# A nanobody against a bacterial antibiotic biosynthesis monooxygenase

The surface covered by the nanobody consists of a helical stretch, the loop that follows it, and neighbouring strands of a bacterial antibiotic biosynthesis monooxygenase.

Target sequence: MFARVLCGKVKPGMWDDYERYYNEKVVPPTQKMKGFQERRLLRSLDNPDEGISISVWKTREDLENYVRSIERQGIVLEGEKLFAGEYSVRDFEIKISTVHIGLF

Starting nanobody: QVQLVESGGGLVQAGGSLRLSCAVSGRGFSLLDVGWFRQAPGKEREFVAGIKGRSGKTYVADSAKGRFTISRDNAKNSVYLQMDSLKPEDTALYYCAANYGLNRGELLRDKIFYYWGQGTQVTVSS

Predicted complex (target, then binder):
Amino acid sequence: MFARVLCGKVKPGMWDDYERYYNEKVVPPTQKMKGFQERRLLRSLDNPDEGISISVWKTREDLENYVRSIERQGIVLEGEKLFAGEYSVRDFEIKISTVHIGLF
Amino acid sequence: QVQLVESGGGLVQAGGSLRLSCAVSGRGFSLLDVGWFRQAPGKEREFVAGIKGRSGKTYVADSAKGRFTISRDNAKNSVYLQMDSLKPEDTALYYCAANYGLNRGELLRDKIFYYWGQGTQVTVSS
């Protein structure tokens, strides 16, 4: 499993617009793509304008197909106006993944 | 919706210079990450230089460091590869390629780029 992690700052006062864009423009195109597993949007508690977008893909090839997809181009172009500057994108292999098992 | 056209290739003597241009048509040029790749006959296509759209940060392959400079001009929707101190081993077909929001590792990898030009030939004679 492979994670693509985007980290950046949203323009001051635009976090709600970013969440709406994410739900309306980012989530739908990726939901049915081959190998898509999950997606998370995180807001930093230390810097409320800072966020992290995580997408998880079954194989490295699935992630690479997403990166070169027409769907991703639309996502990037529509989101550009919401960022306050340069963002980073890094890819990771997920080595350990676990869930909370409810007790009693 | 994005098209890339290379120009500026040609025949040059060793030690000479060429400036390659990649003209980009379509919207979103200021967001495009652009890379130059080259392929010599019988060899794999290899990274030469790249420039980020948002930051303008540049990356140059070790074989070209100190000799090649990549730049962009947002007013002209163009990316340039200045090639100085050319060597016969620089002889290749040079391609510009583009995609959005690439990380540093992806800029080095031709298979990640979505848009491709047709290439311009550079021939360096001894």

Residues are numbered sequentially along each chain, without an antibody numbering scheme. All structures and outcomes here are computed, not measured. Edits are always to the binder, and each candidate is built on and compared with the baseline, the best design so far.

## The CDR loops across the site

The first candidate is R54N/Y100D. In CDR2, Arg54 lies against the target's Glu80 and Tyr87 and hydrogen-bonds to its Gly85 backbone. In CDR3, Tyr100 rests on the target's Gln73, Val76 and Leu77, with a backbone hydrogen bond to Arg72. The pair appears strongly detrimental to predicted binding and is dropped. No reliable pose emerges. Placing a charged aspartate against valine and leucine is a plausible cost, though the edits are not separated.

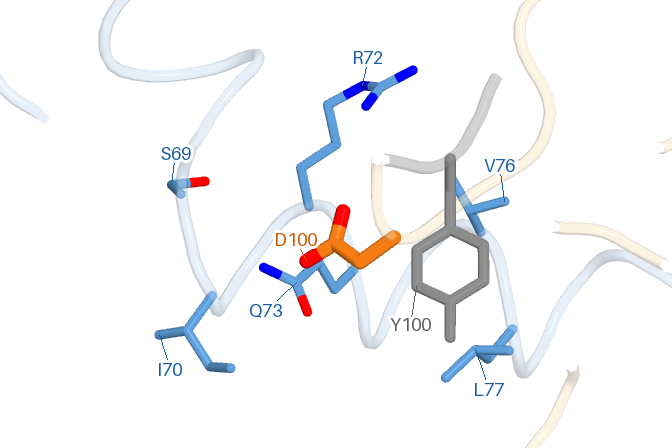
Y100D, overlaid on the baseline pose near the target's Arg72, Gln73, Val76 and Leu77, with the old side chain gray, the new one orange and target residues blue. The close-ups each come from a single predicted structure, whose polar contacts are dashed; the discussion ignores those that don't recur across predictions.

Next comes L31M/E106L. Leu31 in CDR1 contacts the target's Leu77 and Glu80, while Glu106 in CDR3 forms a salt bridge with the target's Arg4, close to the like-charged Asp91. The binder bearing both edits is predicted to engage far less tightly than the baseline, which stays. Its placement on the target is uncertain. Leucine cannot make the salt bridge, and methionine is more flexible than the residue it replaces, so either could contribute.

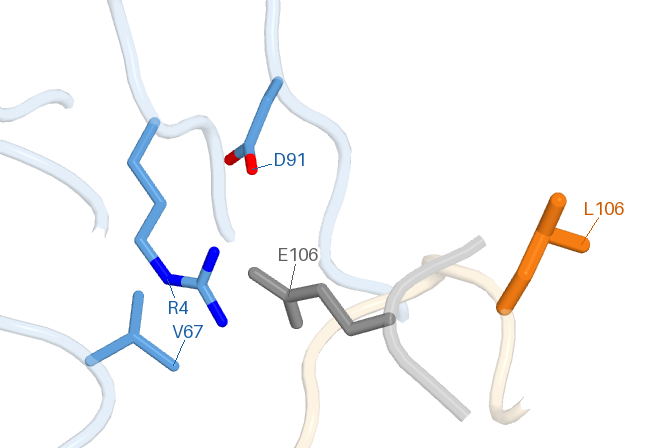
E106L, overlaid on the baseline pose near the target's Arg4, Val67 and Asp91.

## CDR2 and the target loop

S55V replaces a serine that both hydrogen-bonds to the target's Glu86 and sits against it. The variant's engagement likely remains steady, and the edit is not adopted. Valine still touches Glu86 and bonds to it through the backbone, suggesting that the hydroxyl is dispensable.

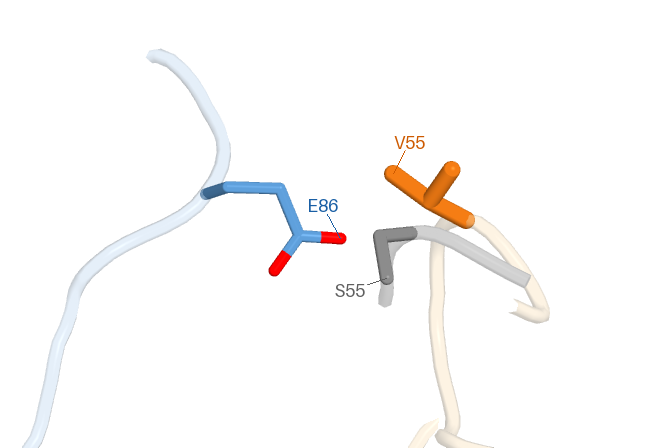
S55V beside the target's Glu86.

R54A removes the long side chain that reaches the target's Glu80, Gly85 and Tyr87. Following this edit, modelled binding is essentially unaltered, so the baseline stands. Alanine touches only Glu86. Elsewhere, the binder's Arg27 and Asn103 gain hydrogen bonds to the target's Leu77 backbone and Asp91, respectively, while Tyr100 loses its packing on Gln73. These shifts may offset one another, and the arginine seems optional.

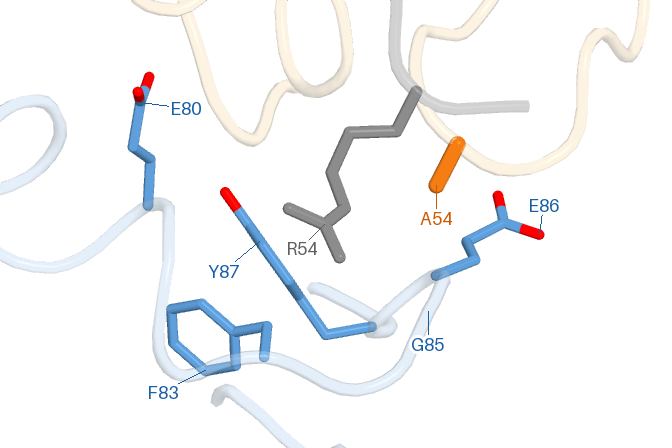
R54A with the target's Glu80, Phe83, Gly85, Glu86 and Tyr87.

## CDR3 and CDR1 along the helix

Y114E/Y115S changes adjacent CDR3 tyrosines. Tyr114 leans on the target's Arg68 and Gln73, and Tyr115 both contacts and hydrogen-bonds to Gln73. The pair appears inconsequential for predicted binding and is not kept. Glu114 now bonds to Gln73, while Ser115 makes no lasting contact. This polar part of the target apparently does not need either aromatic ring.

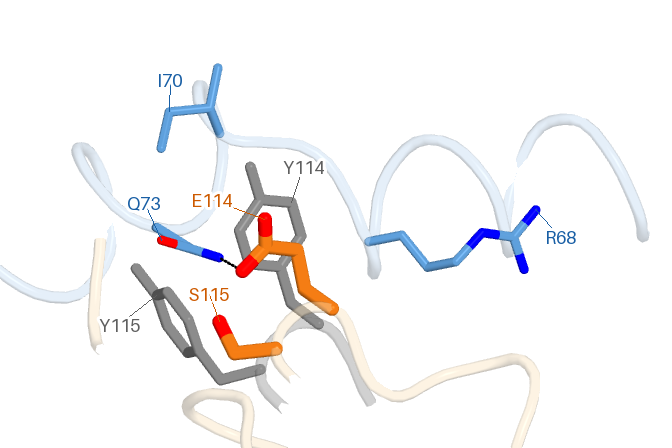
Y114E/Y115S near the target's Arg68, Ile70 and Gln73.

Y100V/Y114P alters the tyrosine over the target's Gln73, Val76 and Leu77, together with the one against Arg68 and Gln73. The binder bearing these edits is predicted to engage more tightly and becomes the baseline. Val100 keeps the same packing partners and the backbone bond to Arg72, while Pro114 rests on Arg68. A compact hydrophobic residue seems sufficient for the Val76–Leu77 patch, and proline may stiffen the end of CDR3. This comparison cannot divide the credit.

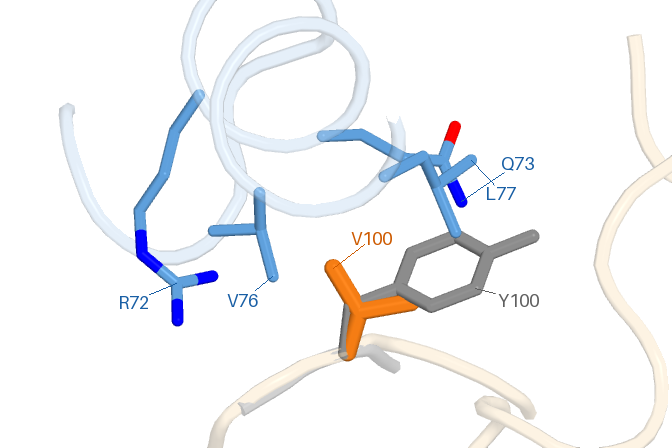
Y100V against the target's Arg72, Gln73, Val76 and Leu77.

In L31I/G101A, the outgoing leucine touches the target's Leu77 and Glu80, and the glycine makes backbone hydrogen bonds to the target's Arg4 and Arg72. This variant's engagement likely intensifies, and both edits are carried forward. Ile31 retains the leucine's partners. Ala101 preserves the backbone bonds and adds packing against the target's Val76 and Tyr87. Its methyl group may fill a small gap and restrain the loop, although isoleucine could also contribute.

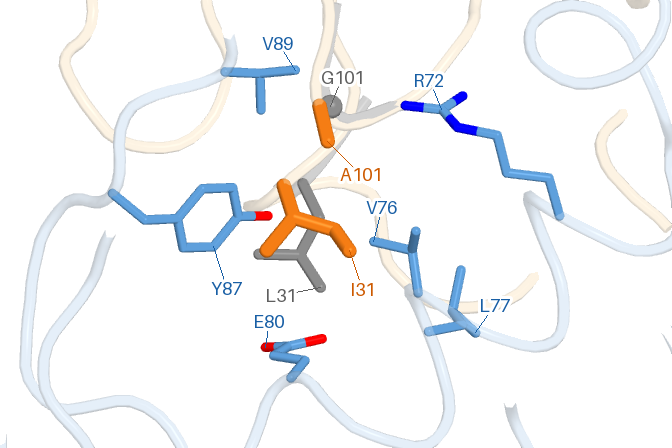
L31I/G101A among the target's Arg72, Val76, Leu77, Glu80, Tyr87 and Val89.

Y115S is now tried alone, replacing the tyrosine that contacts and bonds to the target's Gln73. Following the edit, predicted binding is enhanced, and it joins the baseline. Ser115 keeps a hydrogen bond to Gln73, and the binder's Ala98 gains one through its backbone. The binder's Arg54 picks up contacts with the target's Glu80 backbone and Glu86, while Asn99 and Lys111 lose bonds to Gln73 and Arg68, respectively. Removing the ring may let CDR3 settle differently around Gln73. The earlier neutral pairing with Y114E suggests that the benefit depends on surrounding residues.

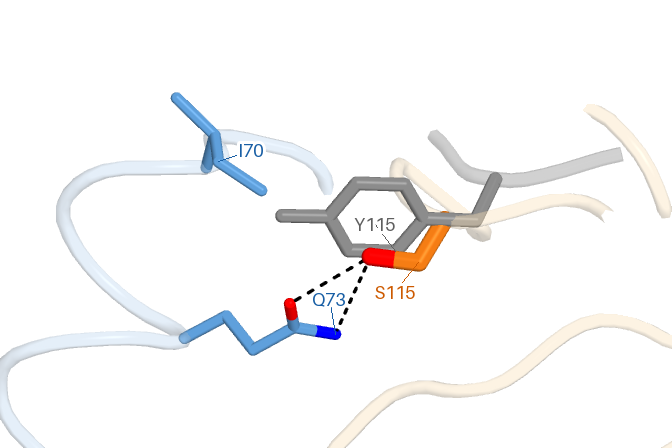
Y115S near the target's Ile70 and Gln73.

## The loop and helix flanks

S55V returns on this baseline, where the serine touches the target's Glu86 and bonds to it through the backbone. The edit appears beneficial to predicted binding and is kept. Valine retains only the packing, and the binder's Arg54 gives up its recent Glu80 and Glu86 contacts. However, Ser30 now bonds to the target's Glu80, Ile31 reaches Phe83, and Lys52 bonds to Tyr87. The gain may come from reseating CDR1 and CDR2, a benefit that the same edit did not bring to the starting design.

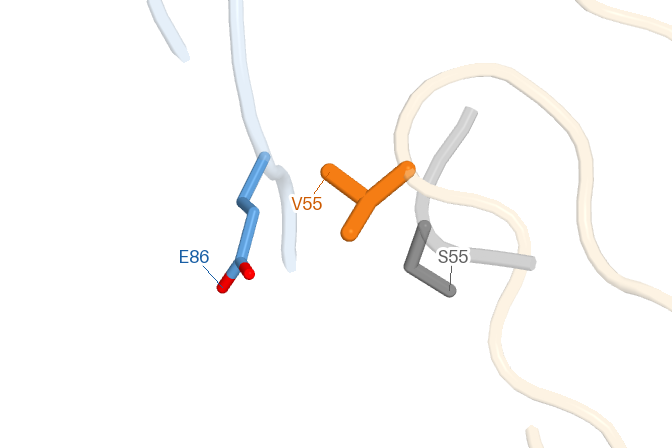
S55V against the target's Glu86.

P114Y restores the original tyrosine in place of a proline that now nestles against the target's Arg68, Ser69, Ile70 and Gln73. The binder bearing it is expected to engage much less tightly, so proline stays. Tyrosine reaches only Arg68 and Gln73. Despite some added packing elsewhere, the new contacts of the binder's Ser30, Ile31 and Lys52 vanish, and its Arg109 approaches the target's like-charged Arg60. This single edit shows that proline matters in the current design, probably by fitting the surface and holding the wider pose.

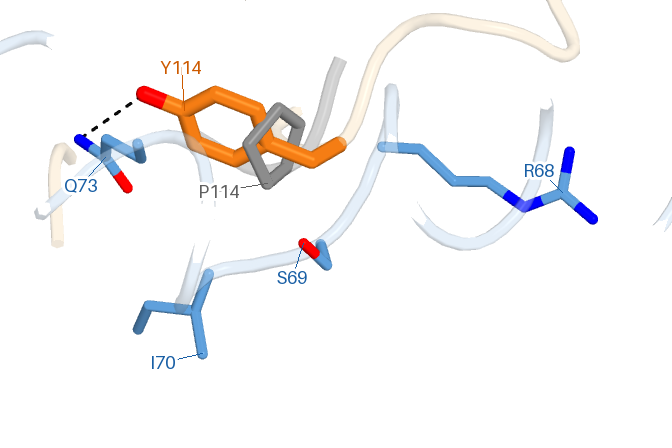
P114Y with the target's Arg68, Ser69, Ile70 and Gln73.

## The hydrophobic patch and charged contacts

I31M/A98D replaces an isoleucine set among the target's Val76, Leu77, Glu80 and Phe83, and an alanine whose backbone bonds to Gln73. The variant's engagement likely fades sharply, and it is discarded. The prediction offers no dependable pose. Methionine may fit the patch poorly, or aspartate may disturb the base of CDR3. Both candidates with Met31 fare badly, but each carries another edit.

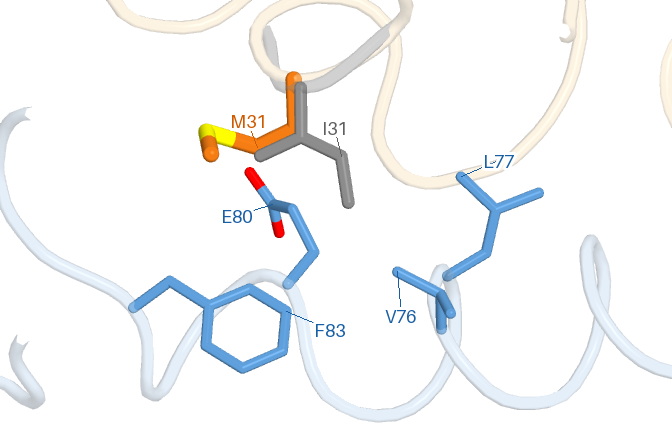
I31M, overlaid on the baseline pose near the target's Val76, Leu77, Glu80 and Phe83.

R27T/E106L changes a CDR1 arginine that merely grazes the target's Leu77 and Glu78, along with the glutamate paired with the target's Arg4. Following these edits, modelled binding is greatly reduced, and neither is retained. Thr27 still brushes Leu77, while Leu106 trades the salt bridge for contact with the target's Val67. The binder's Asn99 gains a bond to Arg72, but its Ser30, Ile31 and Lys52 again lose contacts, and Arg109 nears the target's Arg60. The missing salt bridge is the likelier cause, although E106L is never tested alone.

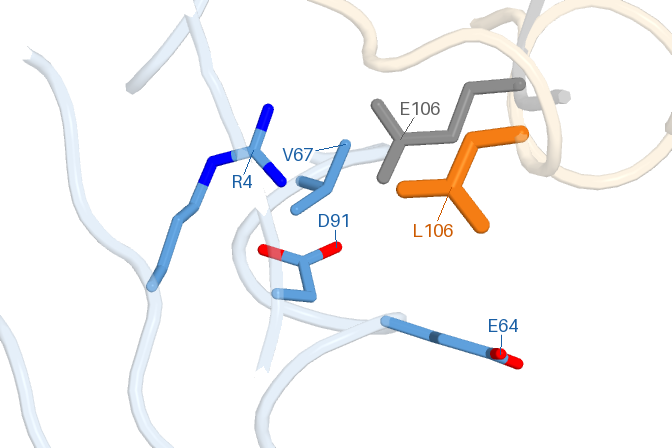
E106L near the target's Arg4, Glu64, Val67 and Asp91.

R109M/S115I edits the arginine that forms a salt bridge with the target's Glu64 and the serine that bonds to Gln73. The combination appears highly detrimental to predicted binding, leaving the baseline in place. No trustworthy complex is obtained. Neither hydrophobic replacement can reproduce the polar interaction it removes, so either or both may be responsible.

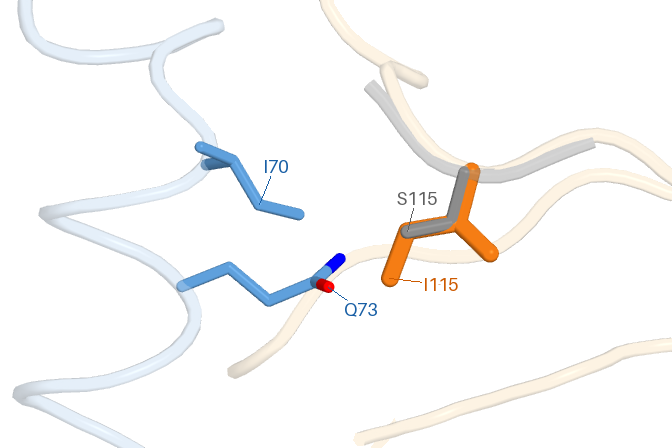
S115I, overlaid on the baseline pose near the target's Ile70 and Gln73.

L32D changes a CDR1 leucine that lies against the target's Leu77. The binder bearing it is predicted to engage far less tightly, and leucine is retained. The pose cannot be assigned with confidence. Aspartate probably pays to shed water beside a nonpolar partner, and it may also disrupt CDR1 itself.

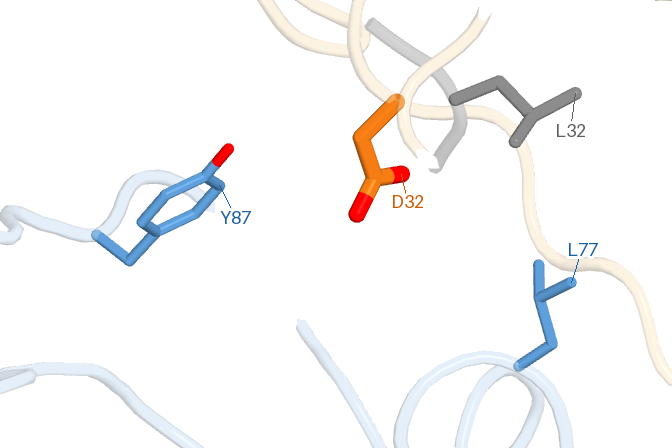
L32D, overlaid on the baseline pose near the target's Leu77 and Tyr87.

## The ends of the site

In R54N/I112L, the outgoing arginine rests on the target's Phe83 and Tyr87, and the CDR3 isoleucine on Val67. The variant's engagement likely holds steady, so the baseline is unchanged. Asn54 touches the target's Gly85 and bonds to its backbone, while Leu112 shifts to Glu64. Both positions seem able to exchange partners. Tolerance of asparagine here points toward Y100D as the problem in the first candidate, though the background differs.

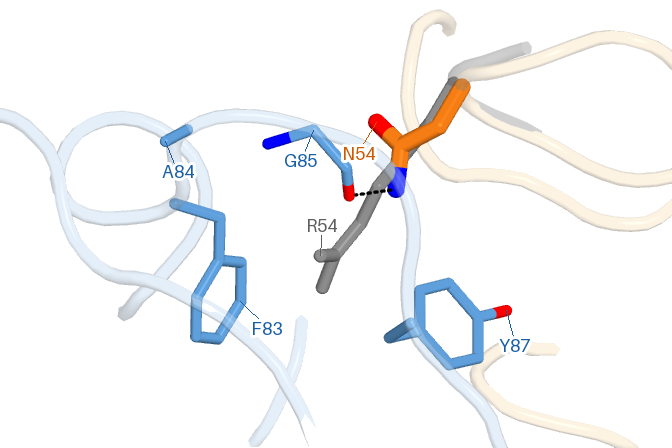
R54N by the target's Phe83, Ala84, Gly85 and Tyr87.

R54V/I112L replaces the same residues, which contact the target's Phe83 and Tyr87, and Val67, respectively. Following these edits, predicted binding is about the same, and they are not adopted. Val54 lies along the target's Gly85, Glu86 and Tyr87, Leu112 again meets Glu64, and the binder's Ile31 loses Phe83. The target loop appears to accommodate quite different side chains at position 54.

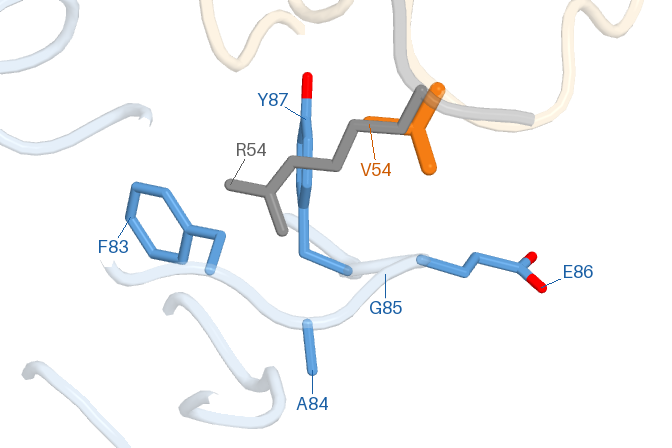
R54V by the target's Phe83, Ala84, Gly85, Glu86 and Tyr87.

## What this target wants

The best design carries L31I/S55V/Y100V/G101A/Y114P/Y115S. It is predicted to bind far better than the starting nanobody, with a confidently modelled interface.

Final nanobody: QVQLVESGGGLVQAGGSLRLSCAVSGRGFSILDVGWFRQAPGKEREFVAGIKGRVGKTYVADSAKGRFTISRDNAKNSVYLQMDSLKPEDTALYYCAANVALNRGELLRDKIFPSWGQGTQVTVSS

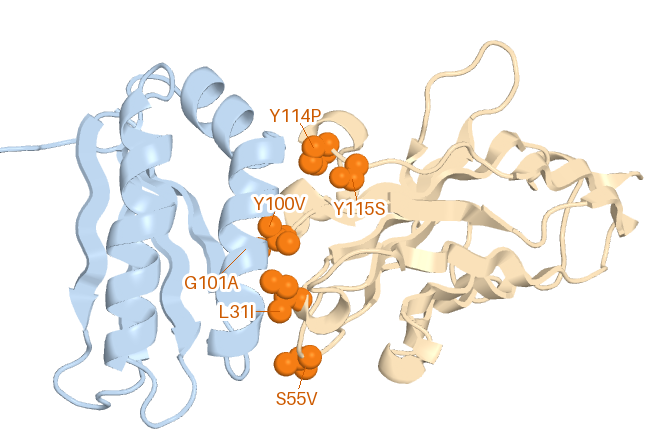
The whole final complex, with the target pale blue, the binder pale orange and the side chains that differ from the start shown as orange spheres.

The predictions favor compact hydrophobic side chains over the target's Val76, Leu77, Phe83 and Tyr87, a region covered by the binder's Ile31, Leu32, Val100 and Ala101. The backbone at positions 100 and 101 also bonds to the target's Arg72, and at 101 to Arg4. Near the target's Arg68–Gln73 stretch, they favor proline at binder position 114 and a small hydrogen-bonding serine at 115. Valine at 55 helps once the other edits are present, whereas position 54 is permissive and 112 accepts leucine.

The predictions also favor keeping the binder's Glu106 opposite the target's Arg4 and its Arg109 opposite Glu64, although that evidence comes from paired edits. They argue most directly against aspartate at 32 and a return to tyrosine at 114. With less certainty, they discourage aspartate at 98 or 100, methionine at 31, and hydrophobic replacements at 106, 109 or 115.